Scientist: The target is the Spermatogenesis-associated protein 20-like TRX domain-containing protein from Aquificota: MRSVVVFLLLVFSISYGDVKWYGLNDGFKKAQKEKKLVMIYIYSPKCHYCKEMDATTFKDKKVQDTINRYFVPIKVRKCSEDGMFVRAEYGYLGTPTFHFITPTGEKIKSIFGAWPKEDFLKILKYFYSGAYKTKPMTEYFMEEQ

The starting minibinder is: MERKVTKKEVEIVRKYLEMQVKGKGSLKASVDEEILKNMTDDDIVEFIRDPELLFDLFWDYIKEQVLKQ

Structure prediction before any mutation:
Amino acid sequence: MRSVVVFLLLVFSISYGDVKWYGLNDGFKKAQKEKKLVMIYIYSPKCHYCKEMDATTFKDKKVQDTINRYFVPIKVRKCSEDGMFVRAEYGYLGTPTFHFITPTGEKIKSIFGAWPKEDFLKILKYFYSGAYKTKPMTEYFMEEQ
Amino acid sequence: MERKVTKKEVEIVRKYLEMQVKGKGSLKASVDEEILKNMTDDDIVEFIRDPELLFDLFWDYIKEQVLKQ
């Protein structure tokens, strides 16, 4: 009895490590229900910088835990139906693109390009701390936080 | 009071974004060729005047060359 419970907990712990990407509709429903910010990631399989970010930044345990805790992450391929809808709704210049959005669907800010884990963690904190409500991101990054 | 963006500045930025489409620029982003092809000169002017967009695209440069981080 105890050994089976320990095994199940270990399996569940492993599965909670990776970023838990949601589909577009389910993700927005979850964000509304839980009052969490949405992070949309627009990517392409042919984008070198997306591949680097997927293999580095999004594999960092602290990045994964921060995203899963404070956001509802949604991953969309740029040429998919959902990707084309998101590009039209929130804007698009290239890949990778990140849209940070309120639970009610209002865009806060777009972030372009690939980011190493340290800078991306600061970007995430800019949004989940509420700092975006009082100061621009340029100012936030210049401070020692 | 906005500074007048010159025709030469628009041309320079457009060429930079074209380099980025070809994977030869300094940005860690792939700019879509179809998006750039449809950008008017006024769209390029708006790009030049968006300090948050410029910051997002050049942060590594700013950090290493200006802030010495």

Colleague: All structures and binding changes here are computed predictions, not laboratory measurements.

Scientist: The first trial is A29T/I35A. Binder loop residue A29 grazes target Y49, T95, P96 and G113, while I35 in helix 2 rests on target Y92 and L93. Would these swaps boost predicted affinity?

Colleague: No, it stays about level, so the starting design remains the template. The variant has no reliable pose, so contacts cannot explain the tolerance.

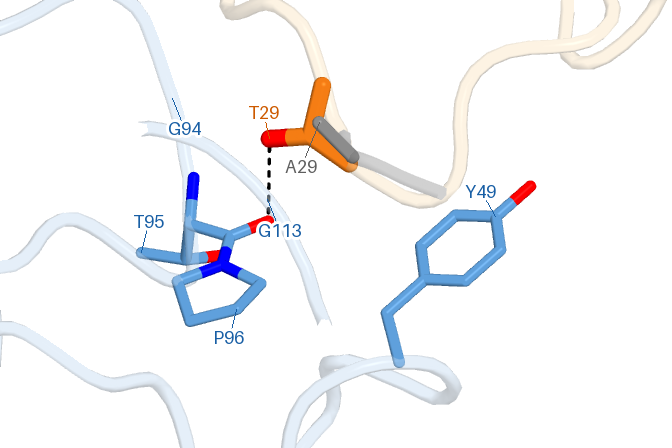
A29T near target Y49, T95 and P96, with the old side chain gray, the new one orange and target residues blue. Each close-up shows one of several predicted models, with close polar atoms joined by dashes; the text counts only contacts that most of the models share.

Scientist: In the binder's loop, K28 lies against target Y49, and the backbones of K28 and S30 hydrogen-bond to target A114 and T95, respectively. Does K28E/S30L retain, exceed or fall short of the template's binding?

Colleague: It is predicted to fall short. Its placement is uncertain, and either the charge reversal or the bulkier leucine could be responsible.

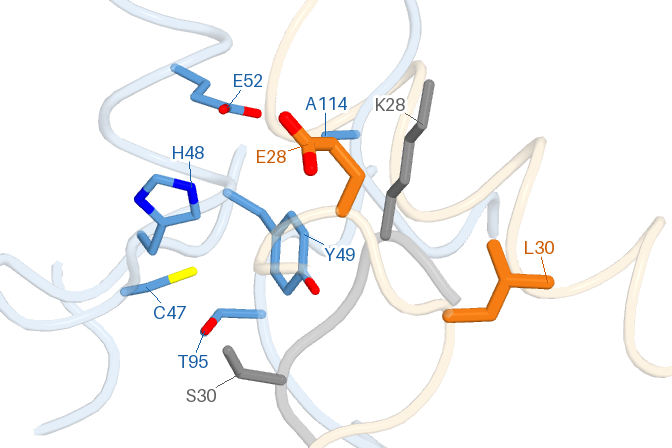
K28E/S30L laid onto the template's pose, near target Y49, T95 and A114.

Scientist: V21A/S30I alters a helix 1 residue with no steady target contact, and the serine bonded to target T95. True or false: predicted binding changes very little.

Colleague: False; it improves greatly, and this becomes the template. I30 keeps the backbone bond and nestles against target C47 and Y49. The pose shifts: binder L17 and L36 reach target L93, and binder F47 reaches target F112, while binder F55 leaves target M137, T138 and F141. Isoleucine's nonpolar packing plausibly helps, though V21A may contribute.

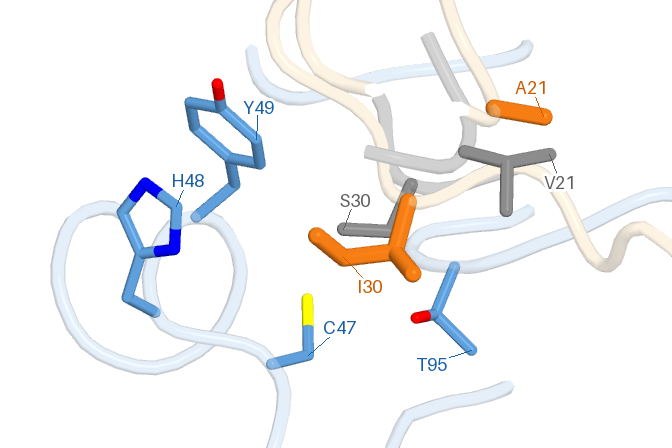
V21A/S30I with target C47, H48, Y49 and T95.

Scientist: In binder helix 3, D50 forms a salt bridge with target K107 and hydrogen-bonds to target S110, while binder E52 pairs with target K109. Would D50E/E52D raise affinity?

Colleague: No, predicted affinity goes down. The salt bridges survive, but E50 lacks the S110 contacts, and binder D56 loses its hydrogen bond to target T138. With charge unchanged, side-chain reach probably matters.

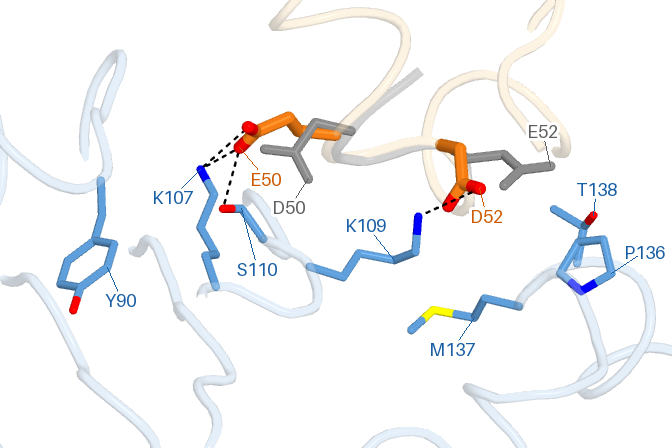
D50E/E52D with target K107, K109, S110 and T138.

Scientist: I30M/D50H replaces the isoleucine lying on target C47 and Y49, and the aspartate holding target K107 and S110. Does it match, beat or trail the template?

Colleague: It trails far behind in predicted binding, with no dependable pose. Flexible methionine may fit less snugly, and histidine gives up the negative charge that suits K107.

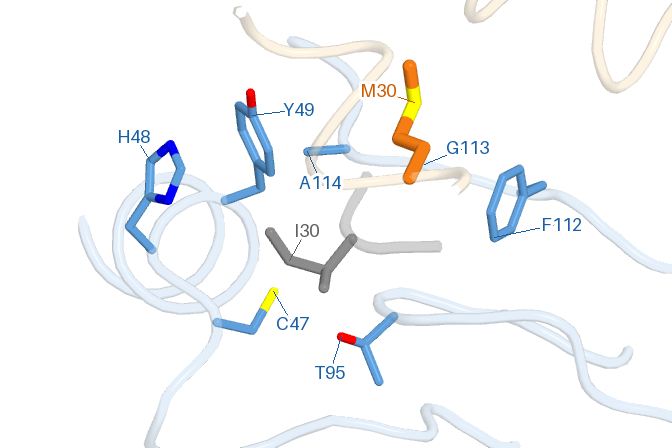
I30M laid onto the template's pose, near target C47, Y49 and T95.

Scientist: Consider I30T/I35K/L57Y. I30 touches target C47 and Y49, I35 touches target Y92 and L93, and L57 in helix 3 brushes target F141. Is binding nearly unchanged?

Colleague: No, modelled binding deteriorates sharply, and the pose is unresolved. Putting a hydroxyl and a charge against largely nonpolar patches may be costly, though the tyrosine could also interfere.

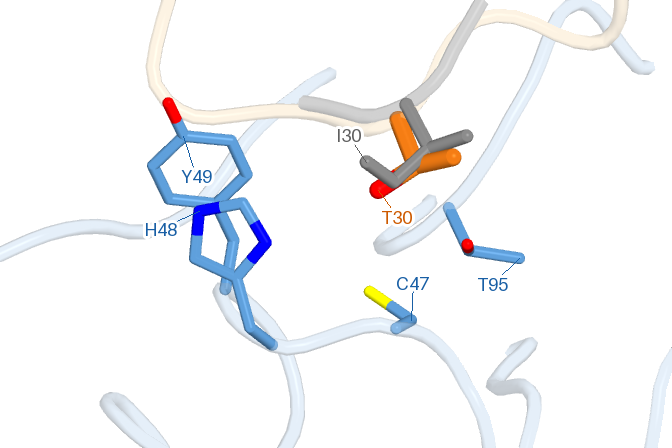
I30T with target C47, H48, Y49 and T95.

Scientist: Would Q20E/I30G/L53F strengthen binding? Q20 in helix 1 has no lasting target contact, I30 covers target C47 and Y49, and L53 in helix 3 sits among target W115, I123, M137 and F141.

Colleague: No, expected affinity drops steeply, and no trustworthy pose emerges. Glycine removes the packing side chain and may loosen the loop, while phenylalanine may be too bulky for leucine's site.

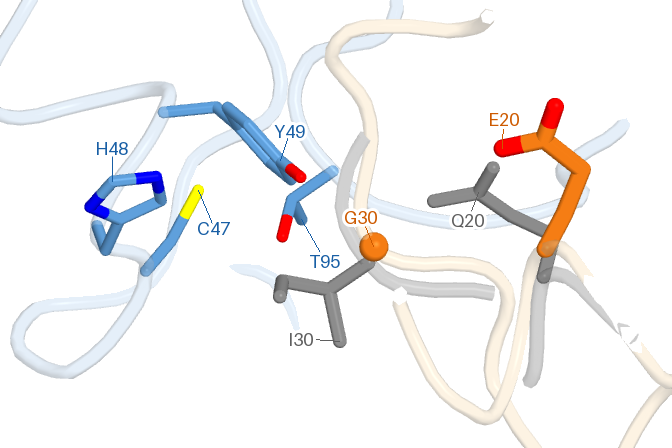
Q20E/I30G with target C47, Y49 and T95.

Scientist: Binder loop residue D32 bonds backbone to backbone with target L93, which binder M39, in the next loop, only skims. Does D32V/M39Y keep, surpass or fall below the template's binding?

Colleague: It is predicted to fall far below. Valine could in principle make the same backbone bond, so loop shape or crowding may be involved, but there is no reliable pose to tell.

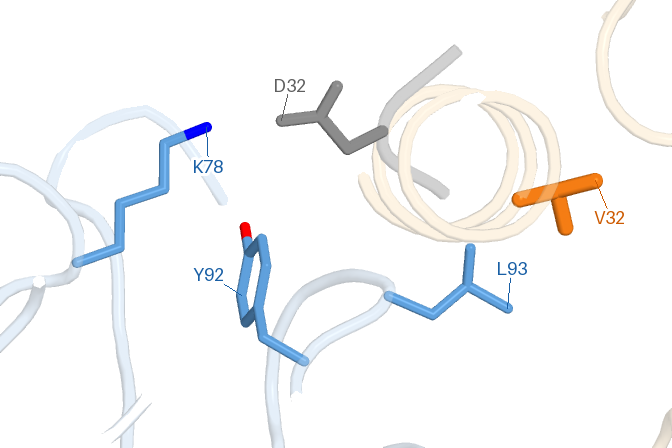
D32V laid onto the template's pose, near target K78, Y92 and L93.

Scientist: I30D/F58L changes the residue against target C47 and Y49, plus a helix 3 residue grazing target W115. True or false: binding hardly moves.

Colleague: False; computed binding weakens. D30 still touches C47 and Y49 and bonds to target T95, but L58 has no steady contact, and binder D56 loses target T138. A carboxylate probably suits that patch less than a hydrocarbon does, although F58L may share the blame.

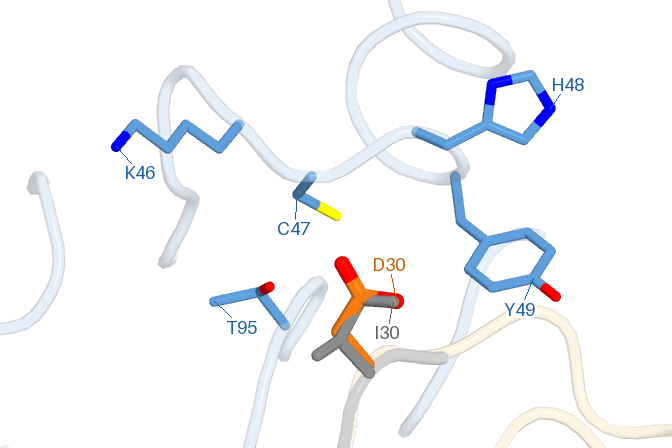
I30D with target K46, C47, Y49 and T95.

Scientist: Would I30N/L53F increase affinity? Again, I30 meets target C47 and Y49, and L53 meets target W115, I123, M137 and F141.

Colleague: No, predicted affinity declines. N30 keeps C47 and the backbone bond but loses Y49, and F53 makes no steady contact. Binder E52 and F55 pick up target M137, while binder L36 and F47 lose target L93 and F112, respectively. Poorer nonpolar packing seems the likely cause.

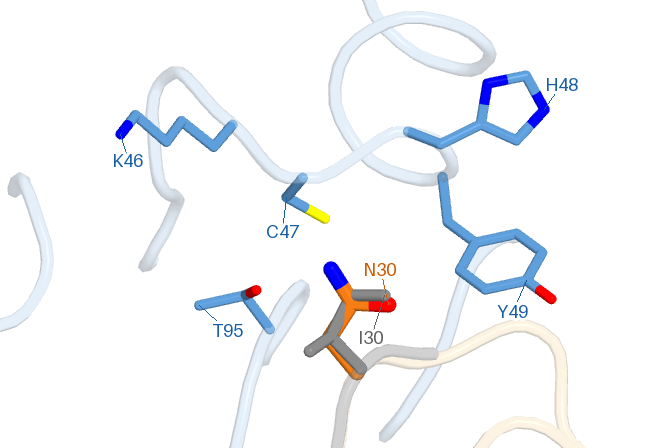
I30N with target C47, Y49 and T95.

Scientist: A29V/I30N/V31I changes consecutive loop residues. A29 rests on target F112, I30 on target C47 and Y49, and V31 on target L93 and F112. Is binding retained, exceeded or reduced?

Colleague: Greatly reduced, in the prediction, with no settled pose. The larger side chains might crowd F112, compounding any cost of polar asparagine.

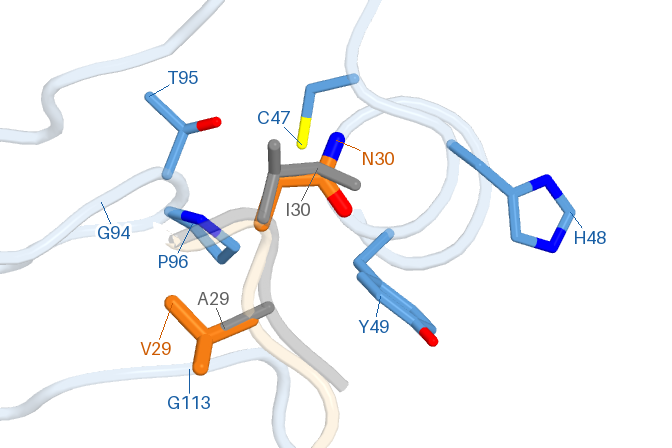
A29V/I30N with target C47, Y49, T95 and P96.

Scientist: Does I30Y/E52T/L53Y leave binding much the same? I30 contacts target C47 and Y49, E52 pairs with target K109, and L53 occupies the target's patch around W115.

Colleague: No, predicted binding is far weaker. Y30 keeps C47 and the backbone bond but loses Y49. T52 trades the salt bridge for contact with target I111. Y53 keeps target W115, M137 and F141 but misses I123, and binder D50 stops packing against target S110. The tyrosines may fit poorly, though no swap is isolated.

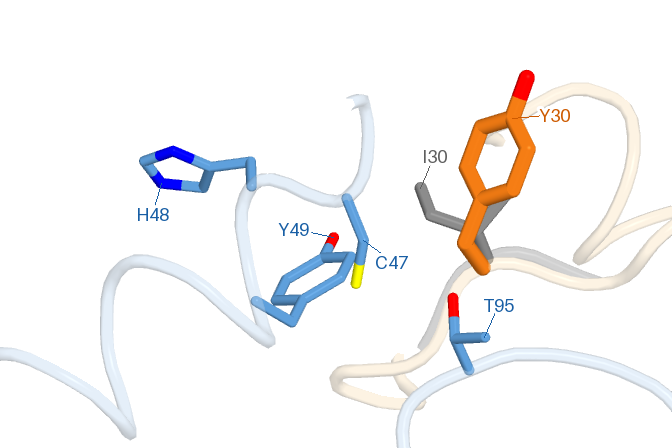
I30Y with target C47, H48, Y49 and T95.

Scientist: Would Y16H/P51N/E52R boost affinity? Y16 in helix 1 has no steady target contact. In helix 3, P51 brushes target S110 and F112, and E52 pairs with target K109.

Colleague: Yes, predicted affinity rises greatly, making this the template. N51 lies against F112 and hydrogen-bonds to its backbone, and binder L54 gains target W115. R52 merely grazes target T138, so the K109 salt bridge is gone, as are binder D50's hydrogen bonds to S110. Asparagine offers an amide that proline lacks, which may outweigh those losses, but the swaps share the credit.

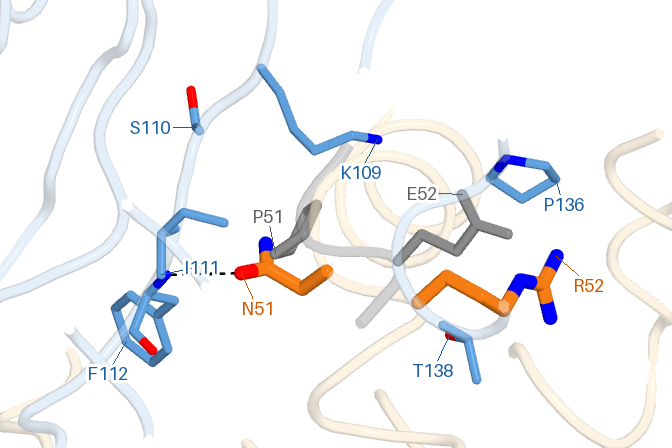
P51N/E52R with target K109, S110, F112 and T138.

Scientist: Binder loop residue L27 skims target Y49 and F112, and binder N51 bonds to F112's backbone. Does L27V/N51Y equal, exceed or fall short of this template?

Colleague: Its modelled binding falls short. V27 meets F112, and Y51 spreads over target S110, I111 and F112 without the hydrogen bond. Helix 3 gains other packing, though binder L36 and D50 lose target L93 and S110, respectively. The added contact apparently fails to make up for the lost bond and packing.

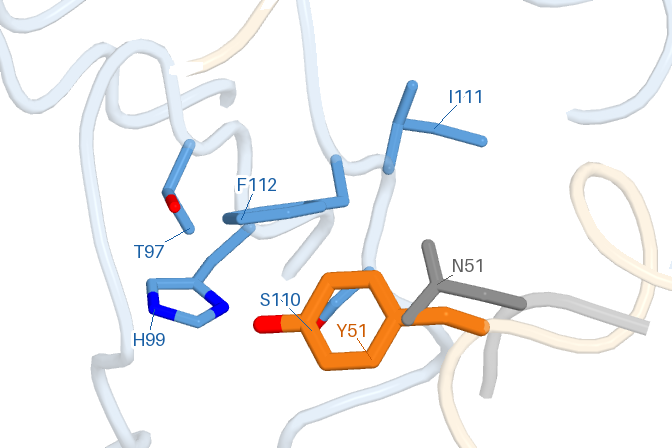
N51Y with target S110, I111 and F112.

Scientist: In the binder's loops, M1 grazes target P136, L27 grazes target Y49 and F112, and A29 rests on F112. True or false: M1V/L27A/A29S makes little difference.

Colleague: False; predicted binding deteriorates severely. V1 and S29 keep their predecessors' contacts, and A27's backbone bonds to Y49. Binder D32 and I35 gain target K78 and R87, respectively, while binder L57 loses target M142. These contacts don't explain so large a drop.

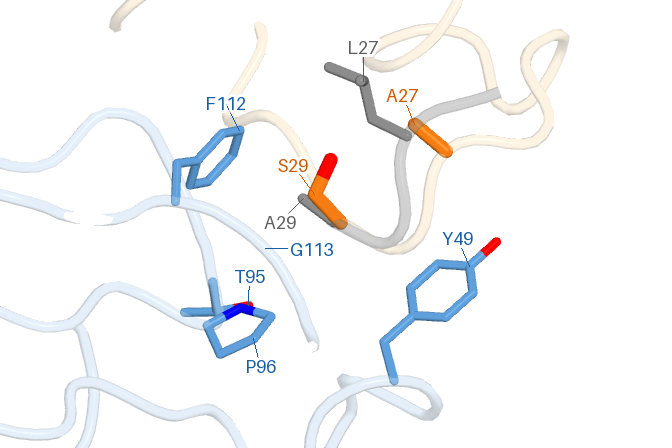
L27A/A29S with target Y49, P96 and F112.

Scientist: Would I35Q/N51F tighten binding? I35 leans on target Y92 and L93, and N51 touches and hydrogen-bonds to target F112.

Colleague: No, computed affinity falls a long way, and the pose is uncertain. Phenylalanine's side chain cannot make asparagine's bond, and glutamine may suit the nonpolar patch poorly.

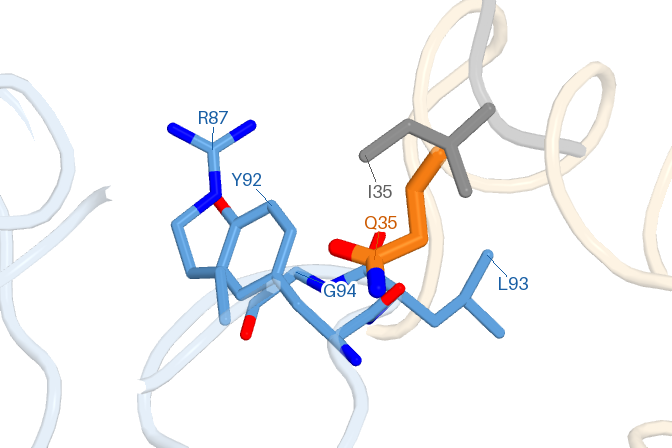
I35Q laid onto the template's pose, near target R87, Y92 and L93.

Scientist: F58M/Q65E changes helix 3 residues that have no steady target contact in the template. Does it retain, exceed or fall short of the template's binding?

Colleague: It is predicted to exceed it, and becomes the template. Neither new residue holds a target contact, although binder L54 now reaches target F112. The helix may settle differently, but the contacts offer no direct explanation.

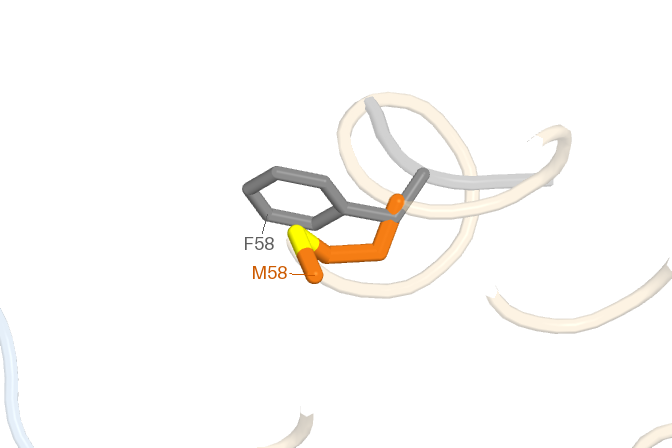
F58M, with no target residue close enough to be drawn.

Scientist: Binder K28 lies against target Y49 and A114 and bonds to A114's backbone, while binder V31 touches target L93 and F112. Does K28G/V31L leave binding about where it is?

Colleague: No, predicted binding worsens greatly. G28 keeps only the backbone bond, L31 keeps valine's partners, and binder D32 gains a salt bridge with target R87. Lost lysine packing and a floppier loop are plausible causes, though leucine's shape may also matter.

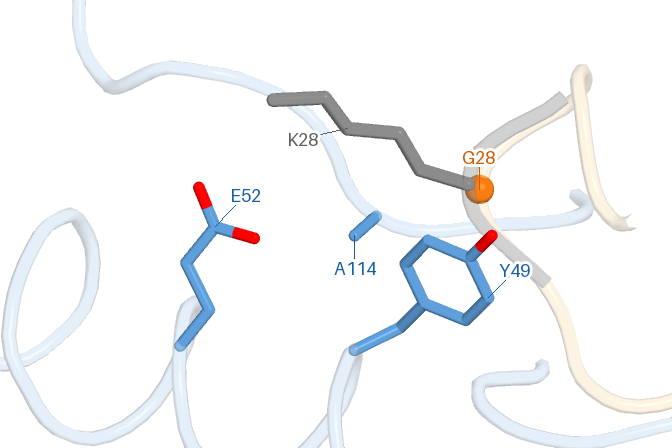
K28G with target Y49, E52 and A114.

Scientist: Which design is best overall?

Colleague: The one carrying V21A/S30I, Y16H/P51N/E52R and F58M/Q65E. It has a confidently modelled interface and is predicted to bind far better than the start: MERKVTKKEVEIVRKHLEMQAKGKGSLKAIVDEEILKNMTDDDIVEFIRDNRLLFDLMWDYIKEEVLKQ

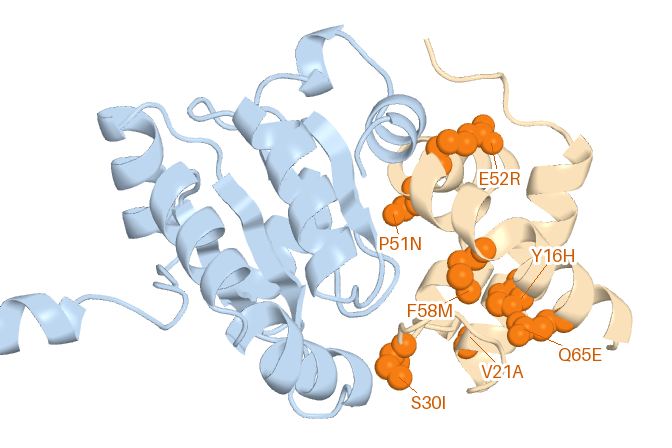
The final complex, with the target pale blue, the binder pale orange and side chains that differ from the start as orange spheres.

Scientist: What does this target want from a binder?

Colleague: The predictions favor a loop whose backbone at 28, 30 and 32 hydrogen-bonds to target A114, T95 and L93. They favor lysine at 28 against target Y49, isoleucine at 30 against target C47 and Y49, and compact A29 and V31 against target F112. Nonpolar binder residues L17, I35, L36, M39 and F47 gather around target L93, although the starting design tolerates I35A alongside A29T.

In helix 3, they favor aspartate at 50 for target K107, asparagine at 51 for the backbone of target F112, and leucines at 53, 54 and 57 around target W115. The salt bridge to target K109 appears dispensable.

They disfavor variants that replace I30, put glycine at 28, place lysine or glutamine at 35, or bring aromatic rings to 51 or 53. Each of those swaps comes with others, so these preferences remain inferences.